Student: The binder covers a patch of loops and short helical stretches, rich in aspartates, on the bacterial nucleoid-associated protein wcw_1424.

The target sequence is: MGKGFQKKKKQARQMQEQFAQLQEQMQNVEAEGQAGNGLVTIKLNGDFEIKSLRIKPDCVDPDDVEGLETLIKAAHKDAMENVRKTMPSMGGGMPDLGSLGFGF

The starting antibody Fv is: VH: EVQLVESGGGLVQPGGSLRLSCAASGYTFTEHFIHWVRQAPGKGLEWIGGIDPYDGLTIFSPKFKGRFTISADTSKNTAYLQMNSLRAEDTAVYYCARSDGVIPFPYWGQGTLVTVSS VL: DIQMTQSPSSLSASVGDRVTITCRASSSVSSNRLHWYQQKPGKAPKLLIYSASRLQSGVPSRFSGSRSGTDFTLTISSLQPEDFATYYCQQTDLLTGLYTFGQGTKVEIK

Structure prediction before any mutation:
Amino acid sequence: MGKGFQKKKKQARQMQEQFAQLQEQMQNVEAEGQAGNGLVTIKLNGDFEIKSLRIKPDCVDPDDVEGLETLIKAAHKDAMENVRKTMPSMGGGMPDLGSLGFGF
Amino acid sequence: EVQLVESGGGLVQPGGSLRLSCAASGYTFTEHFIHWVRQAPGKGLEWIGGIDPYDGLTIFSPKFKGRFTISADTSKNTAYLQMNSLRAEDTAVYYCARSDGVIPFPYWGQGTLVTVSS
Amino acid sequence: DIQMTQSPSSLSASVGDRVTITCRASSSVSSNRLHWYQQKPGKAPKLLIYSASRLQSGVPSRFSGSRSGTDFTLTISSLQPEDFATYYCQQTDLLTGLYTFGQGTKVEIK
């Protein structure tokens, strides 16, 4: 009588598949942030990896490197906030379980 | 040689609309922002906004956002200022100017006069 | 919002005089992104000084700019007849992307 063991093994495999799908969803989440009225734009994914960084030449001055550094930090902060708005809190559980088509 | 030529100024009634043009020549149009600056008769200079023709990014003074829009046509090397809901206080000479990175406005057009009057 | 206060609003001077014009930023100025323009009647402005102290190409060396804190100064070391004009400062606020002109200083013949 191994039906309880096989049921737990099936549940473990389903959980692994759900984590793989969630990981892919996080990679596909993208959001942009900006600073300086668009002089610097940063795009991040759900893992907070930089997907693009665009800097307008109008904010690049060798005699004001600190100004550019400040803009980049501000744009990154804005992008981080926008990614977080796209992804619900991890402490709230898995809100997308129903959208993944699992009829539990 | 770099040249900027404004056109489209004239007499318009209050509440009317007008589109100004800034024709650029002598350089690669998409490499520089174009800005609009106005000057009412006997008054100082007032920045309106600008556009990066490369990607269409616009920047605006908060005073003008909503009534005025800026666009560019890279096939004609021309930037535009669309002015709506015009008022008497919008009477001014309107200039376009080219930015050179950290050098803000080394090149200006000659200006075009807009008169808002009944 | 950075406000630019130019002083004086006008002055009278003679050829050969040393002329000083001041532009004071409100708070929040963190860079040398203040510039100076000359404008003659019926003409577009002409850039003289950029980034507080850098002389634009083709501008005579009698023009100079300097900074002390939030005070920026344009100096004409020996005024020439062609220098009778109105002068404007202009600030670029990097963080907001806003451009602001001072109200202007008219330099007249004495």
């Amino acid at each position: 009588m191994g039906k309880g063991f096989q049921k737990k093994k099936k549940q473990a495999r389903q959980m692994q598949e759900q984590f793989a799908q969630l990981q892919e969803q996080m990679q596909n989440v993208e959001a942009e942030g900006q600073a300086g009225n668009g002089l610097v734009t940063i795009k991040l994914n759900g893992d907070f990896e930089i997907k693009s960084l665009r800097i307008k030449p109008d904010c690049v001055d060798p005699d004001d490197v600190e100004g550019l550094e400040t803009l980049i930090k501000a744009a990154h902060k804005d992008a981080m906030e926008n990614v977080r708005k796209t992804m619900p809190s991890m402490g709230g559980g898995m809100p997308d379980l129903g959208s993944l088509g699992f009829g539990f | 040689e770099v040249q900027l030529v404004e056109s489209g100024g004239g007499l318009v009634q209050p509440g009317g609309s007008l589109r100004l043009s800034c024709a650029a020549s002598g350089y690669t149009f998409t490499e520089h922002f174009i800005h609009w600056v106005r000057q009412a008769p006997g008054k100082g200079l007032e920045w309106i906004g600008g556009i990066d023709p490369y990607d269409g990014l616009t920047i605006f003074s908060p005073k003008f956002k909503g009534r005025f829009t800026i666009s560019a046509d890279t096939s004609k090397n021309t930037a535009y200022l669309q002015m709506n809901s015009l008022r008497a206080e919008d009477t001014a000479v309107y200039y376009c100017a080219r930015s050179d990175g950290v050098i803000p406005f080394p090149y200006w057009g000659q200006g075009t006069l807009v008169t808002v009057s009944s | 919002d950075i406000q630019m206060t130019q002083s004086p609003s006008s002055l009278s001077a003679s050829v050969g005089d040393r002329v000083t014009i001041t532009c004071r930023a409100s708070s929040s100025v963190s860079s040398n992104r203040l510039h100076w323009y000359q404008q003659k009647p019926g003409k577009a402005p002409k850039l003289l000084i950029y980034s507080a102290s850098r002389l634009q190409s083709g501008v005579p060396s009698r023009f100079s700019g300097s900074r002390s804190g939030t005070d920026f100064t344009l100096t004409i070391s020996s005024l020439q007849p062609e220098d009778f004009a109105t002068y404007y400062c202009q600030q670029t606020d990097l963080l907001t992307g806003l451009y602001t002109f001072g109200q202007g200083t008219k330099v007249e013949i004495k």

How should I read its mutations?

Tutor: All structures and binding outcomes here are computational predictions, not laboratory measurements. HC and LC mark the binder's heavy and light chains, each numbered sequentially. Every candidate is compared with the parent sequence, the best design up to that point.

Student: What does HC Asp52Gln do?

Tutor: The aspartate forms a salt bridge with target Lys56. The candidate ranks lower and has no reliable pose. Glutamine is longer and neutral, so the lost charge pair is a likely cause.

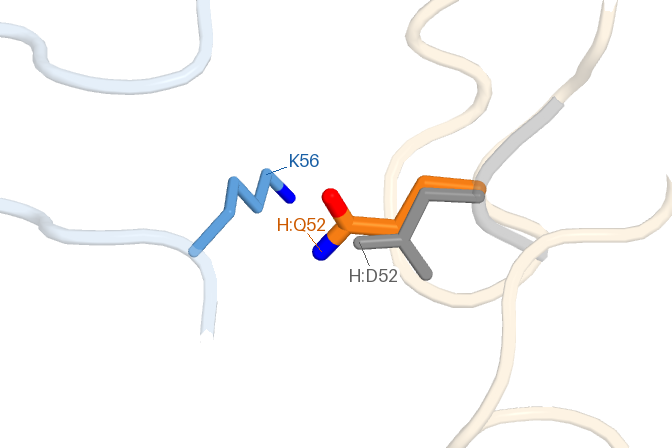
HC Asp52Gln is shown near target Lys56, with the old side chain gray, the new one orange and the target blue. These views use one predicted model apiece and draw its polar contacts as dashes; only those that persist from model to model count as bonds in the text.

Student: What about HC Asp52Ser + LC Ser51Tyr + LC Gly97Ile?

Tutor: Besides that bridge, this alters LC Ser51, which grazes target Asp61, and LC Gly97, which grazes target Gly36 and Asn37. The set is expected to reduce affinity. Its placement is uncertain, and the three effects cannot be separated.

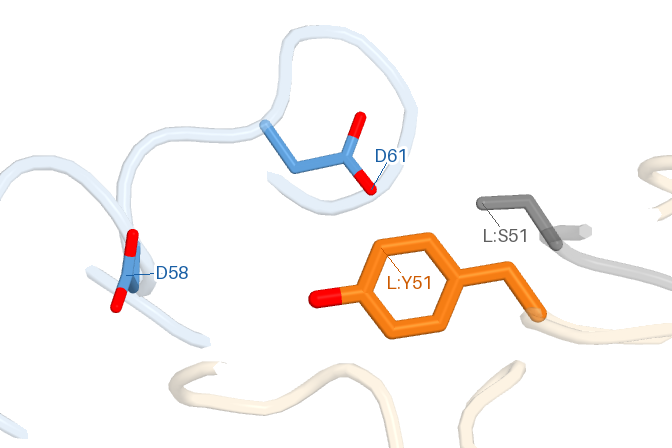
LC Ser51Tyr is shown with target Asp58 and Asp61.

Student: And HC Asp52Asn, keeping the shape of the residue facing target Lys56?

Tutor: It ranks lower, again without a dependable pose. Asparagine matches aspartate in size but lacks its charge, suggesting that shape alone is insufficient.

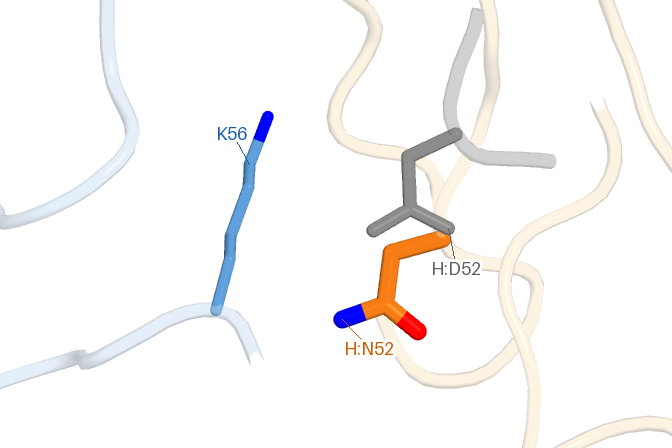
HC Asp52Asn appears beside target Lys56.

Student: How does HC Asp55Glu + LC Leu95Gly + LC Thr96Tyr fare?

Tutor: HC Asp55 also bridges to target Lys56, LC Leu95 shares a backbone hydrogen bond with target Gly36, and LC Thr96 brushes target Gly36 and Asn37. The combination is predicted to diminish binding greatly. No trustworthy pose shows whether the longer acid, flexible glycine or bulky tyrosine is responsible.

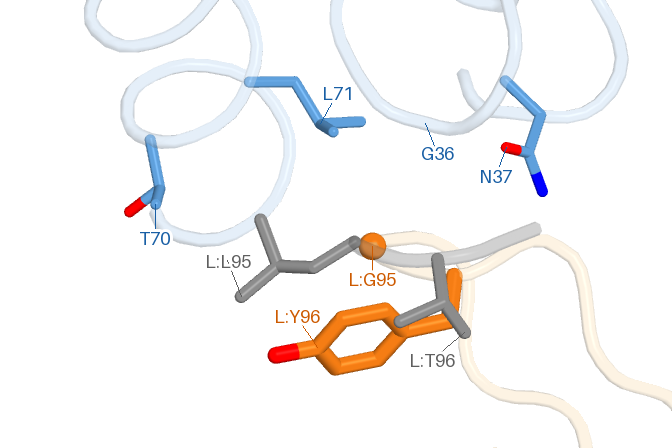
LC Leu95Gly + LC Thr96Tyr is shown with target Gly36, Asn37, Thr70 and Leu71.

Student: What if HC Asp52Ser alone replaces that partner of target Lys56?

Tutor: It ranks far lower and cannot be placed confidently. Short, neutral serine presumably leaves the lysine poorly partnered. The earlier triple containing it suffers less, so its LC mutations may compensate somewhat.

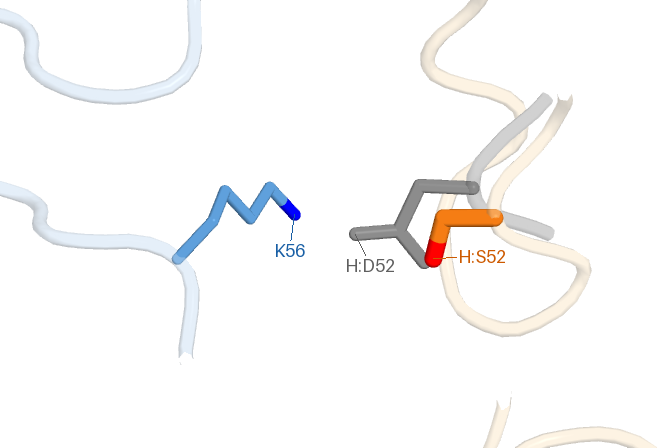
HC Asp52Ser appears beside target Lys56.

Student: What happens with HC Val102Pro?

Tutor: The valine, in the third HC binding loop, rests against target Asp61. Proline is expected to enhance affinity and joins the parent sequence. It touches target Val60 as well as Asp61, so its ring may add nonpolar contact while stiffening the loop.

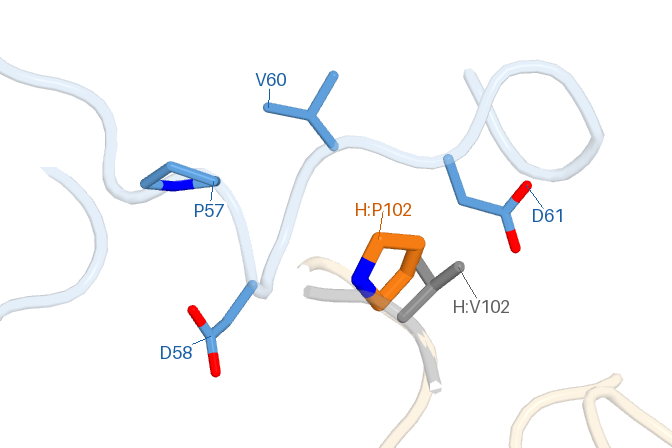
HC Val102Pro is shown with target Pro57, Asp58, Val60 and Asp61.

Student: And HC Leu57Asn + HC Ile59Ala + HC Pro102Lys?

Tutor: On the target, the leucine touches Gly38, the isoleucine Asn37, and the proline Val60 and Asp61. This candidate ranks lower. The asparagine hydrogen-bonds to the backbone of target Asn37, which the alanine still touches, and the lysine bridges to target Asp61 and Asp63. However, the lysine misses target Val60, and LC Leu94 loses target Cys59. Lost packing may outweigh the new polar bonds, which must compete with water.

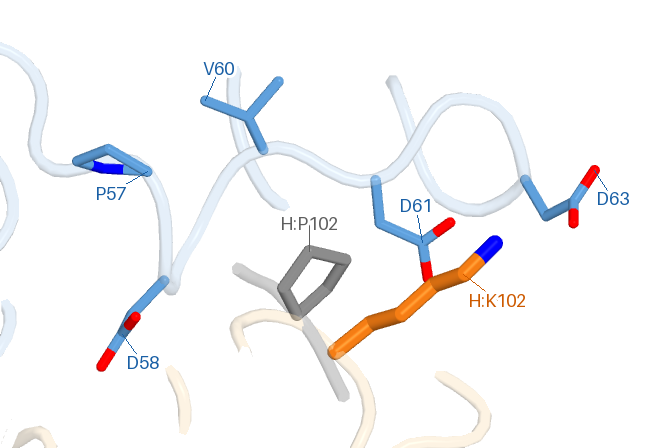
HC Pro102Lys is shown with target Val60, Asp61 and Asp63.

Student: What comes of LC Leu95Met + LC Gly97Ala + LC Leu98Arg?

Tutor: LC Leu95 has its backbone bond to target Gly36, LC Gly97 skims that same loop, and LC Leu98 has no lasting contact. Together the mutations are predicted to boost binding, and all carry forward. The methionine lies against helical target residues Thr70, Leu71 and Ala74. The alanine meets target Asn37 as HC Ile59 leaves it, and the arginine finds no stable partner. Covering the helix plausibly helps, though no mutation can be credited alone.

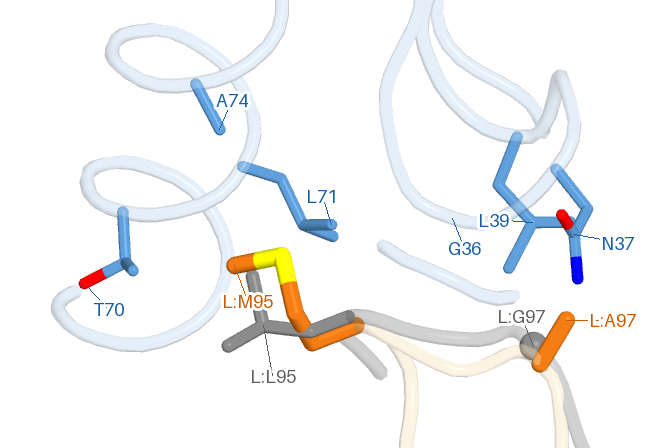
LC Leu95Met + LC Gly97Ala is shown with target Asn37, Thr70, Leu71 and Ala74.

Student: How about HC Phe33Trp?

Tutor: In the parent sequence, the phenylalanine sits against target Leu39, Lys56 and Asp58. Tryptophan is expected to reduce affinity. It touches and hydrogen-bonds to Asp58 but loses the other two, so the larger ring probably fits less well.

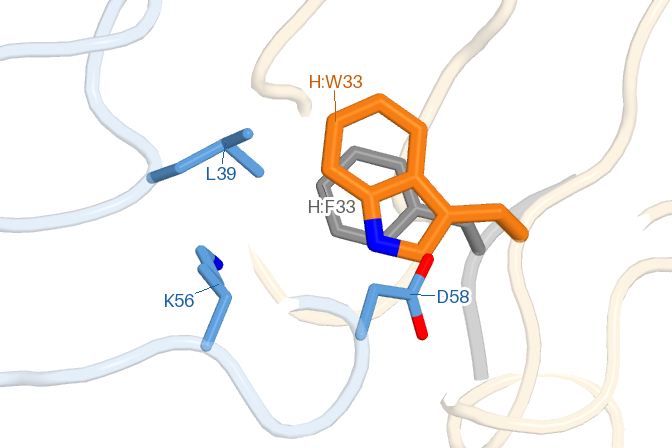
HC Phe33Trp appears with target Leu39, Lys56 and Asp58.

Student: What does HC Gly101Asp do?

Tutor: The glycine lies just within reach of target Pro57 and Asp58. The candidate ranks far lower. Aspartate presses on both and on target Val60, while HC Pro102 loses Val60 and LC Arg33 loses its packing against target Asp64. Crowding and repulsion between acids could both contribute.

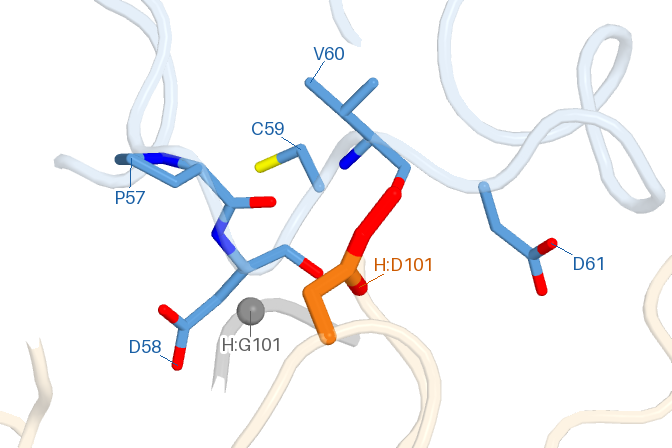
HC Gly101Asp is shown with target Pro57, Asp58 and Val60.

Student: And LC Arg33Lys?

Tutor: The arginine hydrogen-bonds to the backbone of target Asp58 and Cys59 and forms a salt bridge with target Asp64. Lysine ranks about level, so the parent sequence stays. It gives up the backbone bonds but bridges to target Asp61 and Asp64, apparently an even trade.

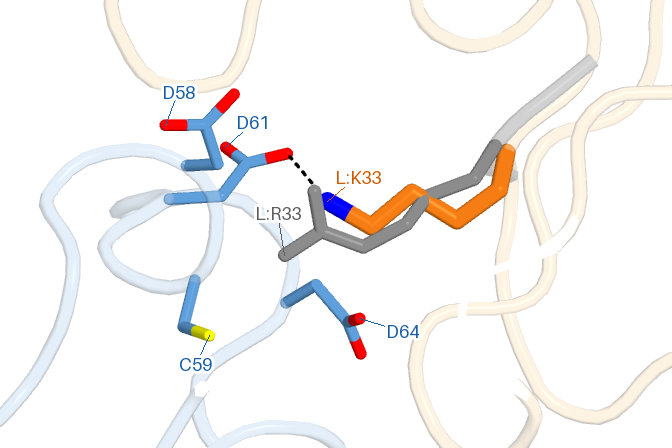
LC Arg33Lys appears with target Asp58, Cys59, Asp61 and Asp64.

Student: What about HC Ser99Gly?

Tutor: The serine hydrogen-bonds to target Asp58. Predicted affinity hardly changes, and serine is retained. Glycine makes no persistent contact, which suggests the bond adds little overall.

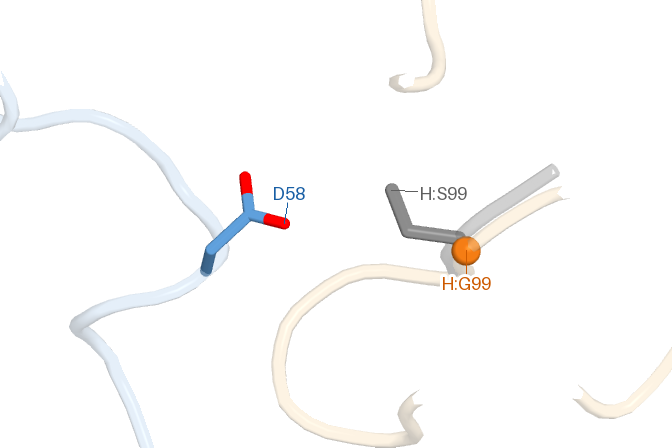
HC Ser99Gly is shown beside target Asp58.

Student: How does LC Thr92Leu fare?

Tutor: The threonine has no consistent contact with the target. Leucine ranks higher and enters the parent sequence, although it only grazes target Asp58. HC Ile59 regains target Asn37, LC Ala97 loses it, and LC Met95 loses target Ala74. These contacts do not clearly explain the gain.

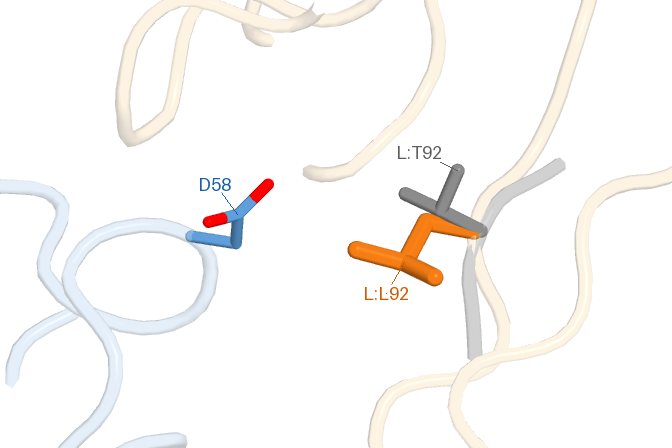
LC Thr92Leu appears near target Asp58.

Student: What of HC Phe33Gln + HC Asp52Asn + LC Ala97Leu?

Tutor: The phenylalanine now touches target Lys56 and Asp58, the aspartate pairs with Lys56, and the alanine meets target Leu39. The set is expected to reduce affinity sharply, and no reliable pose emerges. HC Asp52Asn is unfavorable alone, and its companions may compound the loss.

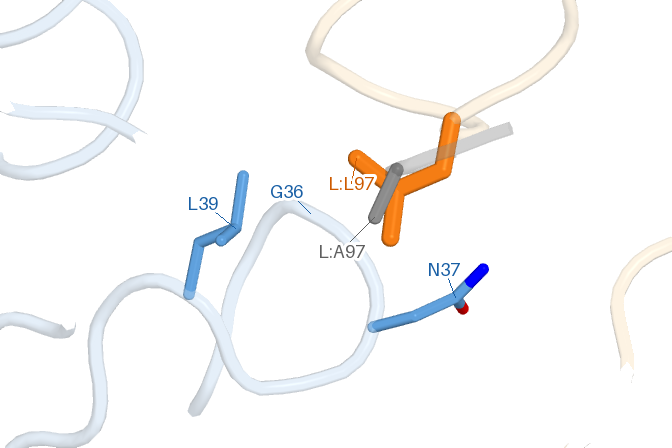
LC Ala97Leu is shown with target Gly36, Asn37 and Leu39.

Student: What does HC Gly101Asp do in the current parent sequence?

Tutor: The glycine still skims target Pro57 and Asp58. Again the candidate ranks far lower. Aspartate sits against Asp58, and LC Met95 gains a backbone bond to target Gly36. But HC Ser99 loses its bond to target Asp58, LC Asn32 its bond to the backbone of target Asp63, and HC Pro102 its contact with target Val60. The added side chain seems to shift the interface.

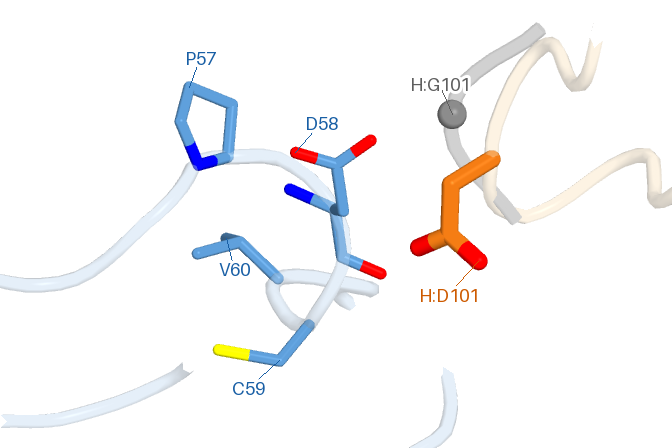
HC Gly101Asp appears with target Pro57, Asp58, Cys59 and Val60.

Student: And HC Gly101Asn, a neutral replacement beside target Pro57 and Asp58?

Tutor: It is predicted to diminish binding greatly. Asparagine touches target Asp58 and bonds to the backbone of target Pro57 and Val60. Yet HC Pro102 and LC Asn32 lose the same contacts again, and LC Arg33 loses its bond to the Asp58 backbone. Since acid and amide both fare badly, glycine's smallness or backbone freedom probably matters more than charge.

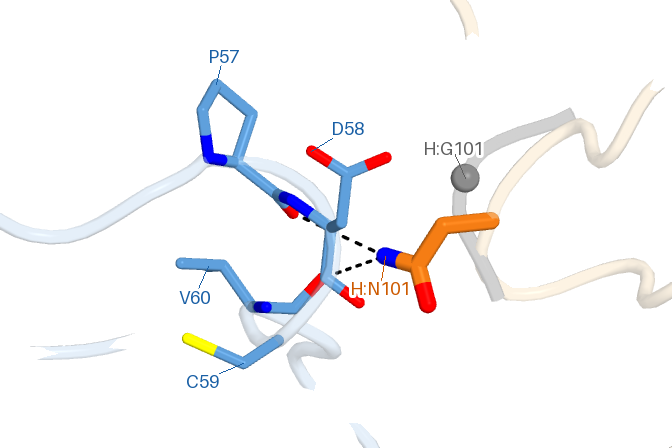
HC Gly101Asn is shown with target Pro57, Asp58, Cys59 and Val60.

Student: What happens with LC Leu94Tyr?

Tutor: The leucine nestles against target Cys59, Gly67 and Leu71. Tyrosine ranks far lower. It keeps Gly67 and Leu71 but loses Cys59, and LC Arg33 stops packing against target Asp64. The long, flat side chain likely fits this nonpolar patch poorly.

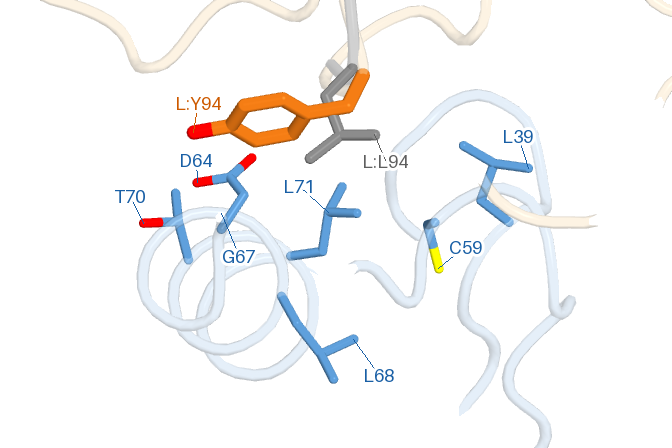
LC Leu94Tyr appears with target Cys59, Asp64, Gly67 and Leu71.

Student: Which design ranks highest overall?

Tutor: The one carrying HC Val102Pro + LC Thr92Leu + LC Leu95Met + LC Gly97Ala + LC Leu98Arg. It ranks far higher than the start, with moderate confidence in its predicted interface.

Its sequence is: VH: EVQLVESGGGLVQPGGSLRLSCAASGYTFTEHFIHWVRQAPGKGLEWIGGIDPYDGLTIFSPKFKGRFTISADTSKNTAYLQMNSLRAEDTAVYYCARSDGPIPFPYWGQGTLVTVSS VL: DIQMTQSPSSLSASVGDRVTITCRASSSVSSNRLHWYQQKPGKAPKLLIYSASRLQSGVPSRFSGSRSGTDFTLTISSLQPEDFATYYCQQLDLMTARYTFGQGTKVEIK

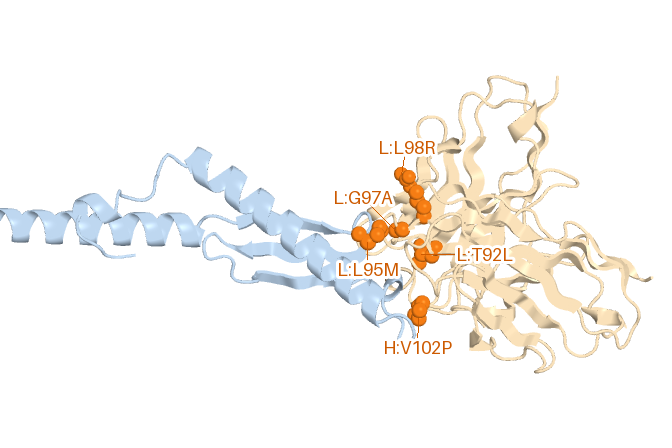
The final complex shows the target in pale blue and the binder in pale orange, with mutated side chains as orange spheres.

Student: So what does this target want from a binder?

Tutor: The predictions favor complementary charges. HC Asp52 and HC Asp55 pair with target Lys56, beside the ring of HC Phe33. LC Arg54 meets target Asp63, and either arginine or lysine at LC 33 serves target Asp64.

They also favor fitted nonpolar side chains: HC Pro102 against target Val60, and LC Leu94 against target Cys59 and Leu71. LC Met95 reaches target Leu71 too, but is supported only together with LC Ala97 and LC Arg98. LC Leu92 is preferred for unclear reasons, while HC Ser99 appears dispensable.

They argue against neutralizing HC Asp52, adding a side chain at HC Gly101, or putting larger aromatics at HC 33 or LC 94. Extra polar bonds are not expected to pay where they cost the packing against target Val60 or Cys59.